Client: I have a plasmid stabilization protein from Planctomycetota, possibly just one domain of it, and an 86-residue minibinder.

Target: MTYTVVWKPAAEDELARMWTDAADRAAVTAAANDIDRLLGSSPHDQGESRSGAVRVMFLHPLGVFFHTEDEDRIVSVLRVWRVT

Starting design: DEEFDFERAGRQFLELLRKNGLGISEERLRRAAEDPEALLDIVADIQNEAPDSPESQLILAIVKRAIQEDLEEFVRAFKKALEEAQ

Folding the sequences together gives this model.
């Protein structure tokens, strides 16, 4: 079951900014890649939600808000921030 | 485990947004009261601008708990808080 993961422009800009400023850029890159992979393969196993609303997922050092569209098999990463 | 008090959380969230001088316009607050994604945009902006502040950490904790319980109910509680504060 494979979903297309789309990182919204705001999330892409936030990720790029965090990467540029990060003390450990490899950790930021690895977390972003893992988030993309997990959301592409099993988005319903990630994060928390009571209904088809936006979910939150944490994968150190990142947090993301994301939304899943099951009929289109799209996961949208809406925002990303650094978790301390 | 204590039950989550949506109305108290909504008032706390509004209070934090207004008291900290974060530059969030009333128009933006009204949109957040109607749209969970608009509310989460405010949260993400705060996390990115001041990730280490006690206020930002408290805001994220409230919203994380609201997402765990029922984000749409939290948005309704925030709307009520906003209307009452006028």
């Amino acid at each position: 079951m494979t979903y297309t993961v789309v990182w919204k422009p705001a999330a892409e800009d936030e990720l790029a900014r965090m990467w540029t400023d990060a003390a450990d850029r490899a950790a930021v890159t690895a977390a972003a890649n893992d988030i993309d992979r997990l959301l592409g393969s099993s988005p319903h196993d990630q994060g928390e939600s009571r209904s088809g609303a936006v979910r939150v997922m944490f994968l150190h050092p990142l947090g993301v808000f994301f939304h899943t569209e099951d009929e289109d098999r799209i996961v949208s990463v809406l925002r990303v921030w650094r978790v301390t | 485990d204590e039950e989550f008090d949506f109305e108290r959380a909504g008032r706390q969230f509004l209070e934090l947004l207004r008291k900290n001088g974060l530059g969030i316009s009333e128009e933006r607050l009204r949109r957040a009261a109607e749209d969970p994604e608009a509310l989460l945009d405010i949260v993400a902006d705060i996390q990115n601008e001041a990730p280490d502040s006690p206020e930002s950490q408290l805001i994220l904790a409230i919203v994380k708990r609201a997402i765990q319980e029922d984000l749409e109910e939290f948005v309704r509680a925030f709307k009520k808080a906003l209307e009452e504060a006028q």

How does the binder sit?

Consultant: Its third and fourth helices lie across the target's strands, covering Val54, Val56, Phe58, Phe65 and Trp81. The binder's Asp41 and Asp45 form salt bridges with target Arg79, and its Asn48 hydrogen-bonds to target Glu14 and the Val80 backbone. All structures and binding changes here are computed, with no measurement to confirm them.

Client: Call the best design so far the template. Is a variant with glutamate in place of Pro36, which has no lasting target contact in helix 3, a stronger binder?

Consultant: Yes, it is predicted to be stronger and becomes the template. Glu36 finds no lasting partner either, and neighbouring Glu37 leaves target Val54, so the contacts don't explain the gain.

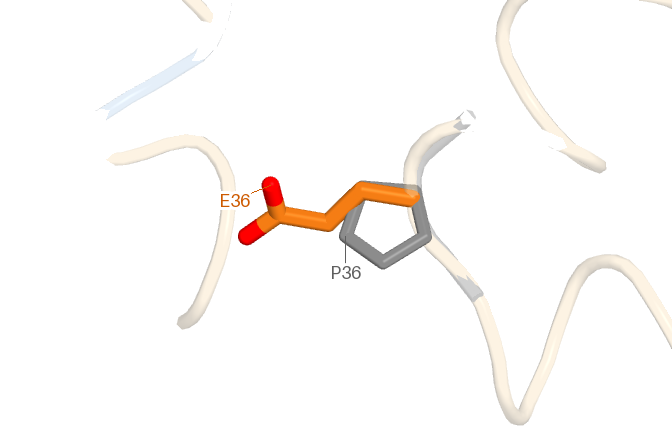
Glutamate in place of Pro36, with no target residue close enough to draw; close-ups show old side chains gray, new ones orange and target residues blue. Only one of the repeated predictions is pictured each time, with dashes for its possible hydrogen bonds; the description keeps to bonds found in a majority of the models.

Client: Take glutamine in place of Arg11, off the interface in helix 1, and glutamate in place of Asp41, the partner of target Arg79. Favourable or unfavourable?

Consultant: Very unfavourable, as modelled, with no reliable placement of the binder. Glutamate keeps the charge but is longer, which may spoil the fit, though either substitution could be responsible.

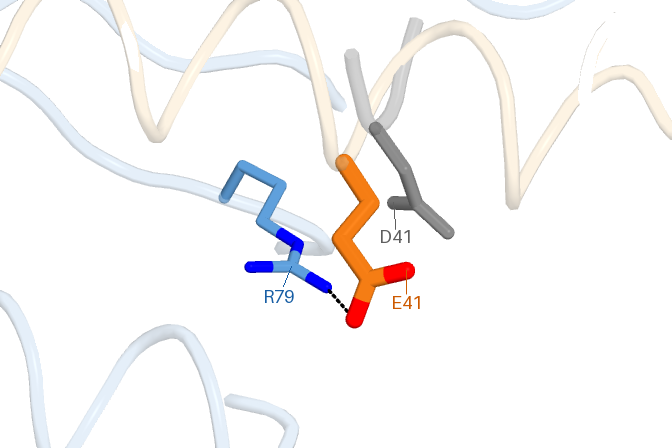
Glutamate in place of Asp41, with target Arg79.

Client: With leucine in place of Gln47, which rests on target Trp81 from helix 3, does binding go down?

Consultant: No, predicted binding goes up, and we keep it. Leucine meets the same tryptophan, and its hydrocarbon probably suits that broad ring better than a polar amide does.

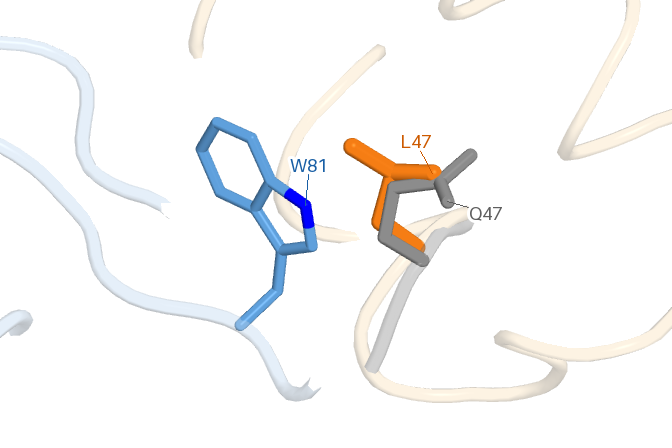
Leucine in place of Gln47, with target Trp81.

Client: Consider proline in place of Glu2, free of the target near the N-terminus, and glycine in place of Gln68, which touches target Glu48 from helix 4. Improvement or regression?

Consultant: A predicted improvement, and both join the template. Pro2 makes no lasting contact, while the Gly68 backbone hydrogen-bonds to target Arg50, including its backbone. Losing the side chain may let that loop approach, but glycine's share isn't isolated.

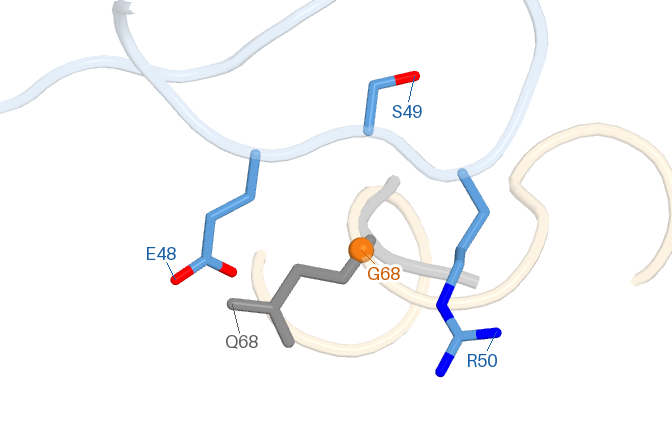
Glycine in place of Gln68, with target Glu48, Ser49 and Arg50.

Client: Is binding stronger with alanine in place of Val43, which lies against target Phe65?

Consultant: No, it is computed to be equivalent, so valine stays. Alanine loses the contact, which suggests it contributes little.

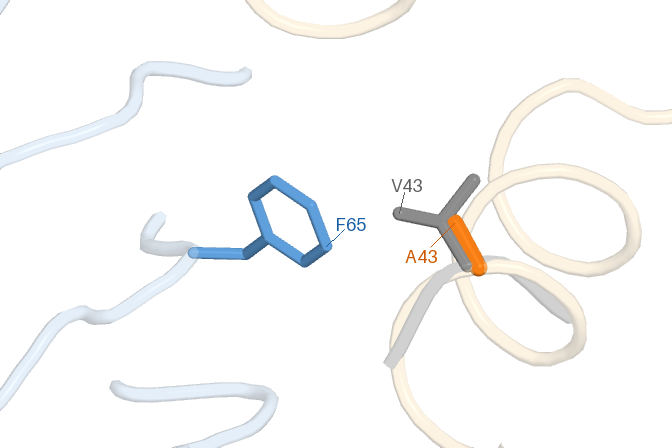
Alanine in place of Val43, with target Phe65.

Client: Is alanine in place of Ser56, a helix 4 residue with no regular target partner, favourable or unfavourable?

Consultant: Neither; it looks neutral in the prediction, probably because alanine is also clear of the target. Serine stays.

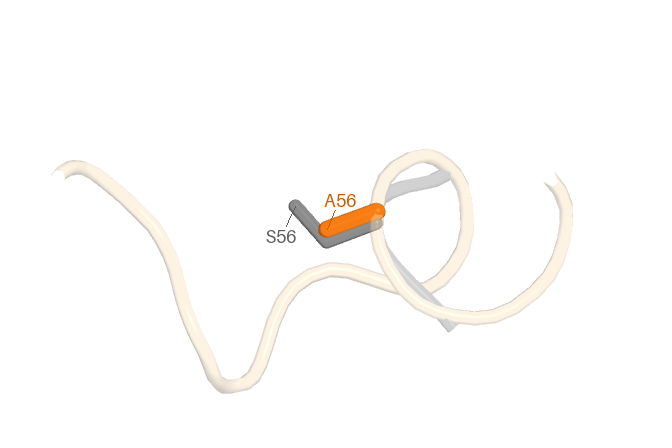
Alanine in place of Ser56, with no target residue near enough to draw.

Client: Does binding fall with alanine in place of Arg8, off the interface in helix 1, and valine in place of Lys64, which touches target Phe58?

Consultant: No, it is expected to rise, and both carry forward. Ala8 remains clear, while Val64 meets target Val56 as well as Phe58. A compact nonpolar group plausibly suits this greasy patch better than lysine, though Ala8 may contribute.

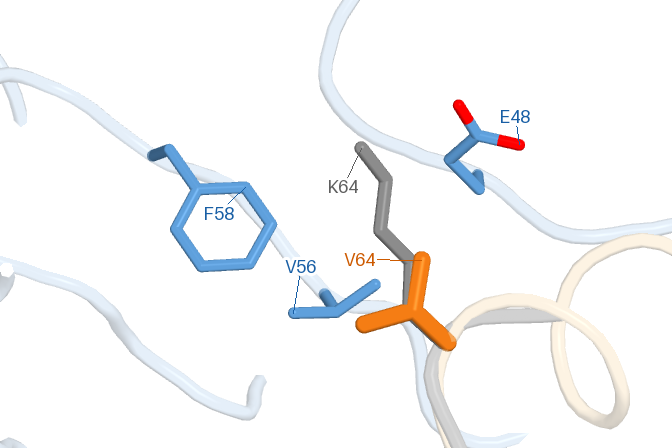
Valine in place of Lys64, with target Glu48, Val56 and Phe58.

Client: In the loop between helices 3 and 4, take tryptophan in place of Pro51 and tyrosine in place of Asp52. Proline grazes target Arg82 and Thr84; aspartate salt-bridges the first and touches the second. Improvement or regression?

Consultant: A large predicted regression. Trp51 reaches target Trp81 and Val83, and the two new residues hydrogen-bond to the Val83 and Thr84 backbones, but the salt bridge goes. Two bulky rings may strain the loop despite the added contacts.

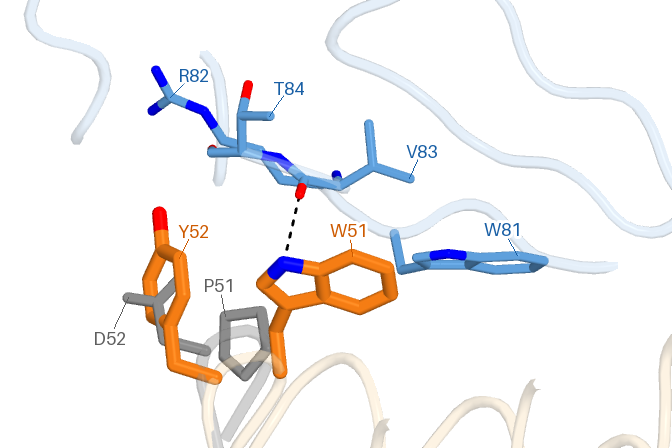
Tryptophan in place of Pro51 and tyrosine in place of Asp52, with target Trp81, Arg82, Val83 and Thr84.

Client: Is binding stronger with histidine in place of Glu37, now against target Leu78, and asparagine in place of Asp52, the partner of target Arg82?

Consultant: No, it is modelled as weaker. His37 touches target Val54 instead, and Asn52 keeps Thr84 but loses the salt bridge. Both remove a negative charge, and either could matter.

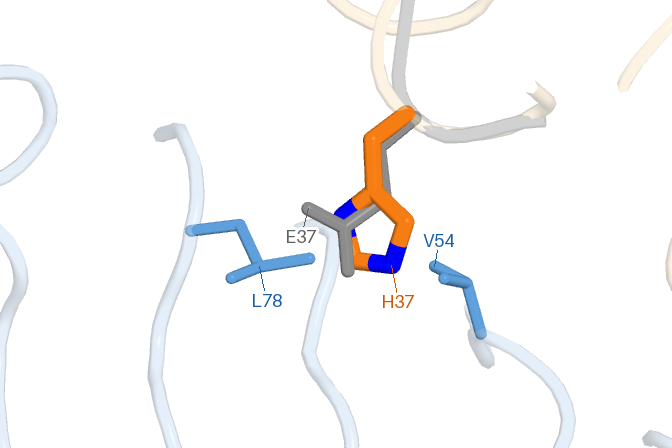
Histidine in place of Glu37, with target Val54 and Leu78.

Client: Is proline in place of Glu36, which now brushes target Ala53 and Val54, favourable or unfavourable?

Consultant: Neither, by prediction, so glutamate stays. Proline has no lasting contact. Since this reverses the first substitution without evident cost, glutamate's advantage seems to depend on context.

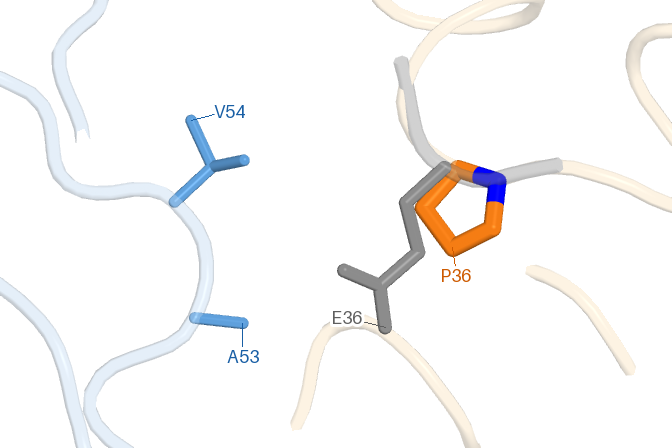
Proline in place of Glu36, with target Ala53 and Val54.

Client: Leu40 nestles against target Val54 and Phe65, and Asp41 holds target Arg79. With phenylalanine in place of Leu40 and glutamine in place of Asp41, does binding drop?

Consultant: Yes, sharply in the prediction, and no dependable complex emerges. The ring may be too bulky, and glutamine cannot form a salt bridge, but their effects can't be separated.

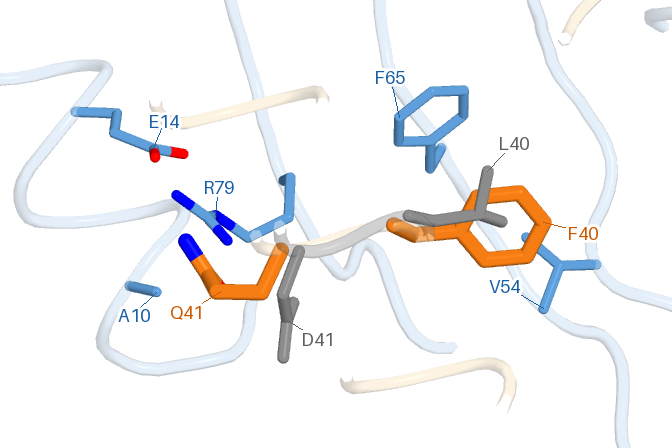
Phenylalanine in place of Leu40 and glutamine in place of Asp41, overlaid on the template's pose, with target Ala10, Glu14, Val54, Phe65 and Arg79.

Client: And methionine in place of Leu40 alone, at that same Val54 and Phe65 patch: improvement or regression?

Consultant: A large computed regression. Methionine touches both target residues, so the contacts don't explain it. Leucine's branched shape may fit better than a longer, flexible chain.

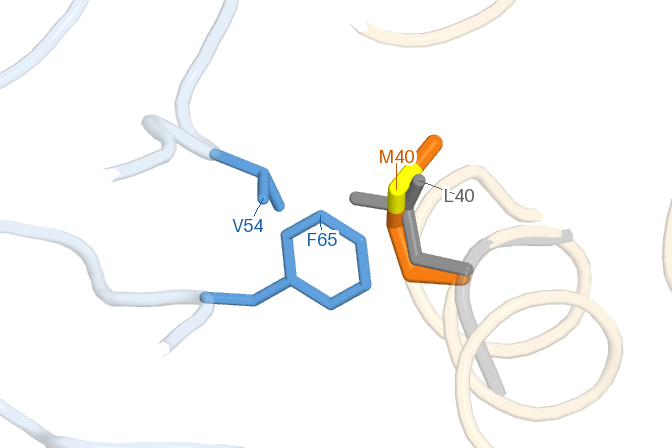
Methionine in place of Leu40, with target Val54 and Phe65.

Client: Does histidine in place of Asp52, which meets target Arg82 and Thr84, make a stronger binder?

Consultant: No, an equivalent one by prediction, so aspartate stays. Histidine keeps Thr84 without the salt bridge. That bridge therefore seems dispensable, and its loss alone is unlikely to explain the earlier paired results.

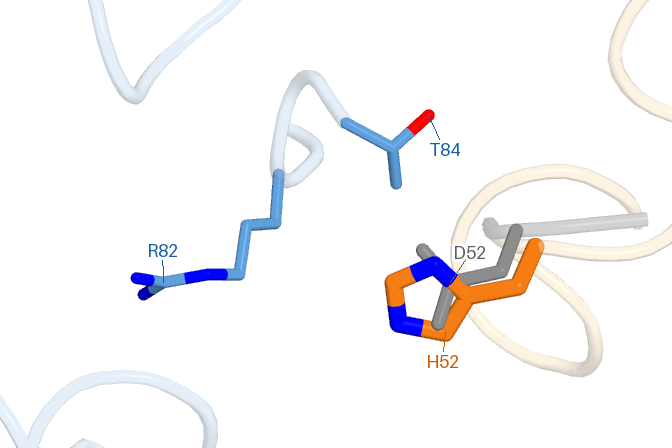
Histidine in place of Asp52, with target Arg82 and Thr84.

Client: Take aspartate in place of Leu40, against target Val54 and Phe65, and proline in place of Leu47, against target Trp81. Favourable or unfavourable?

Consultant: Predicted to be very unfavourable, with the binder's position left uncertain. Aspartate would bury a charge on nonpolar surface, and proline could kink helix 3. Either might suffice.

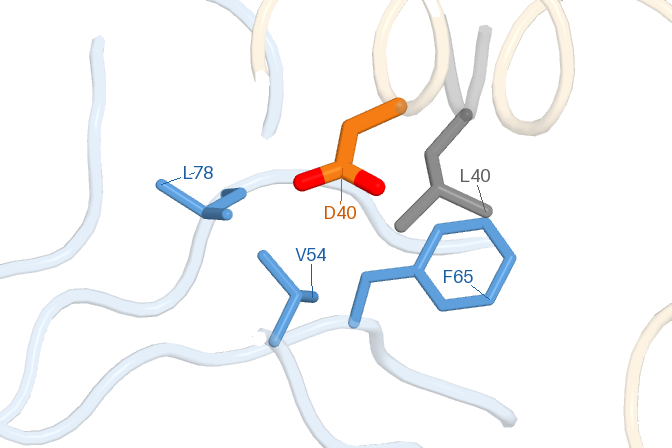
Aspartate in place of Leu40, overlaid on the template's pose, with target Val54, Phe65 and Leu78.

Client: Does binding decline with arginine in place of Leu47, on target Trp81, and alanine in place of Glu69, which skims target Arg50?

Consultant: Yes, modelled binding declines. Arg47 keeps Trp81 and hydrogen-bonds to the target's Arg82 backbone, while Ala69 still skims Arg50. But the binder's Asp52, Leu60 and Val63 lose contact with target Thr84, Phe58 and Phe65 respectively, suggesting that the pair unsettles the wider fit.

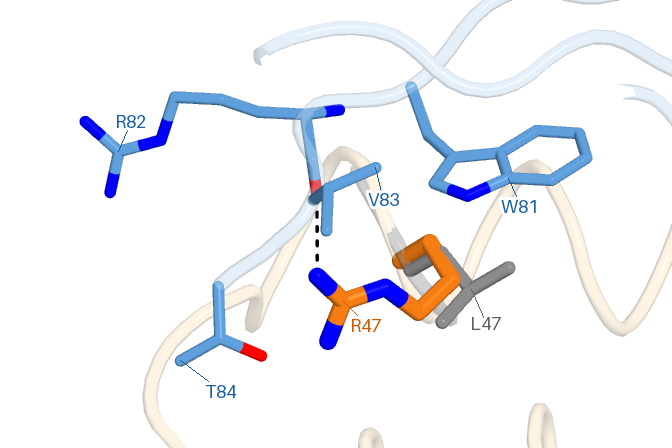
Arginine in place of Leu47, with target Trp81, Arg82, Val83 and Thr84.

Client: Is glutamine in place of Glu37, which leans on target Leu78, an improvement or a regression?

Consultant: A large regression is predicted. Glutamine only grazes target Val54 and Leu78. The charge may matter, as the histidine variant also hints, but no salt bridge is seen and the contacts hardly explain so large a loss.

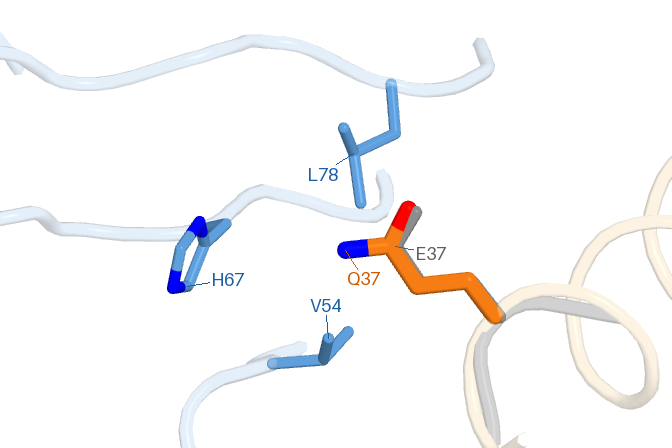
Glutamine in place of Glu37, with target Val54, His67 and Leu78.

Client: Consider serine in place of Asp41, the partner of target Arg79, and glutamate in place of Asn48, which bonds to target Glu14 and Val80 and touches Trp81. Is that stronger?

Consultant: No, it is predicted to be far weaker, with no trustworthy bound arrangement. Serine gives up the salt bridge, while glutamate would face the like-charged Glu14 and cannot donate hydrogen bonds as asparagine does. Both are plausible causes.

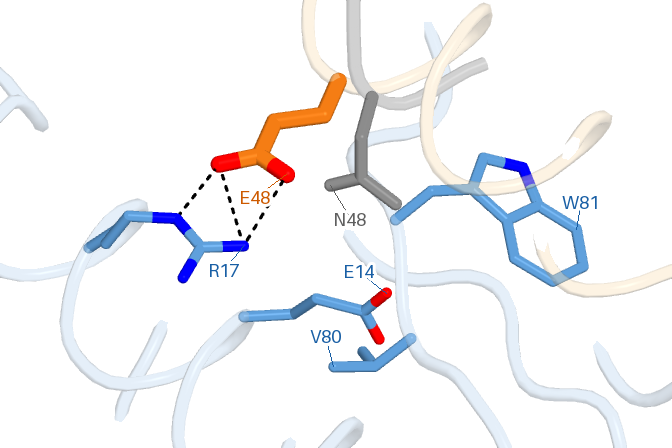
Glutamate in place of Asn48, with target Glu14, Arg17, Val80 and Trp81.

Client: Which design is best overall?

Consultant: The template carrying Pro2, Ala8, Glu36, Leu47, Val64 and Gly68. Its interface is modelled with confidence, and its predicted binding is far better than the starting design's.

Final design: DPEFDFEAAGRQFLELLRKNGLGISEERLRRAAEDEEALLDIVADILNEAPDSPESQLILAIVVRAIGEDLEEFVRAFKKALEEAQ

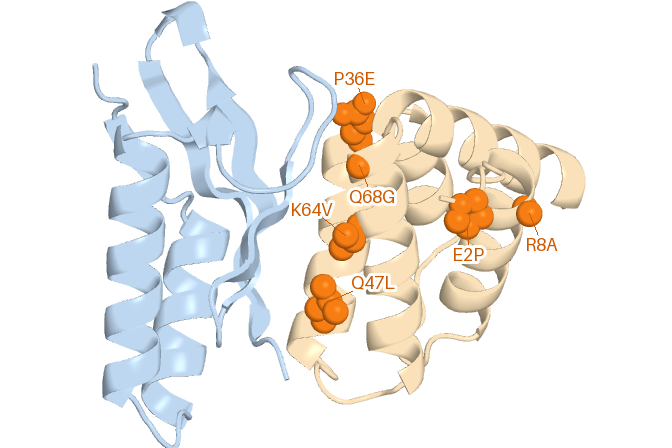
The final complex, with the target pale blue, the binder pale orange and side chains that differ from the start as orange spheres.

Client: So what does this target want from a binder?

Consultant: The predictions favour well-fitted nonpolar side chains over its strands: Leu40 on target Val54 and Phe65, Leu47 on Trp81, and probably Val64 on Val56 and Phe58. The binder's Leu60, Val63 and Ile67 extend that cover, and Gly68 seems to suit the target's Arg50 loop.

They also favour keeping Glu37, along with Asp41 facing target Arg79 and Asn48 facing target Glu14, though the last two are only varied alongside other substitutions. Binder positions 36, 43, 52 and 56 show some tolerance.

They weigh against replacing Leu40, even with methionine, and against removing the charge at 37. On the evidence of paired substitutions, they also discourage arginine or proline at 47 and two bulky rings at 51 and 52.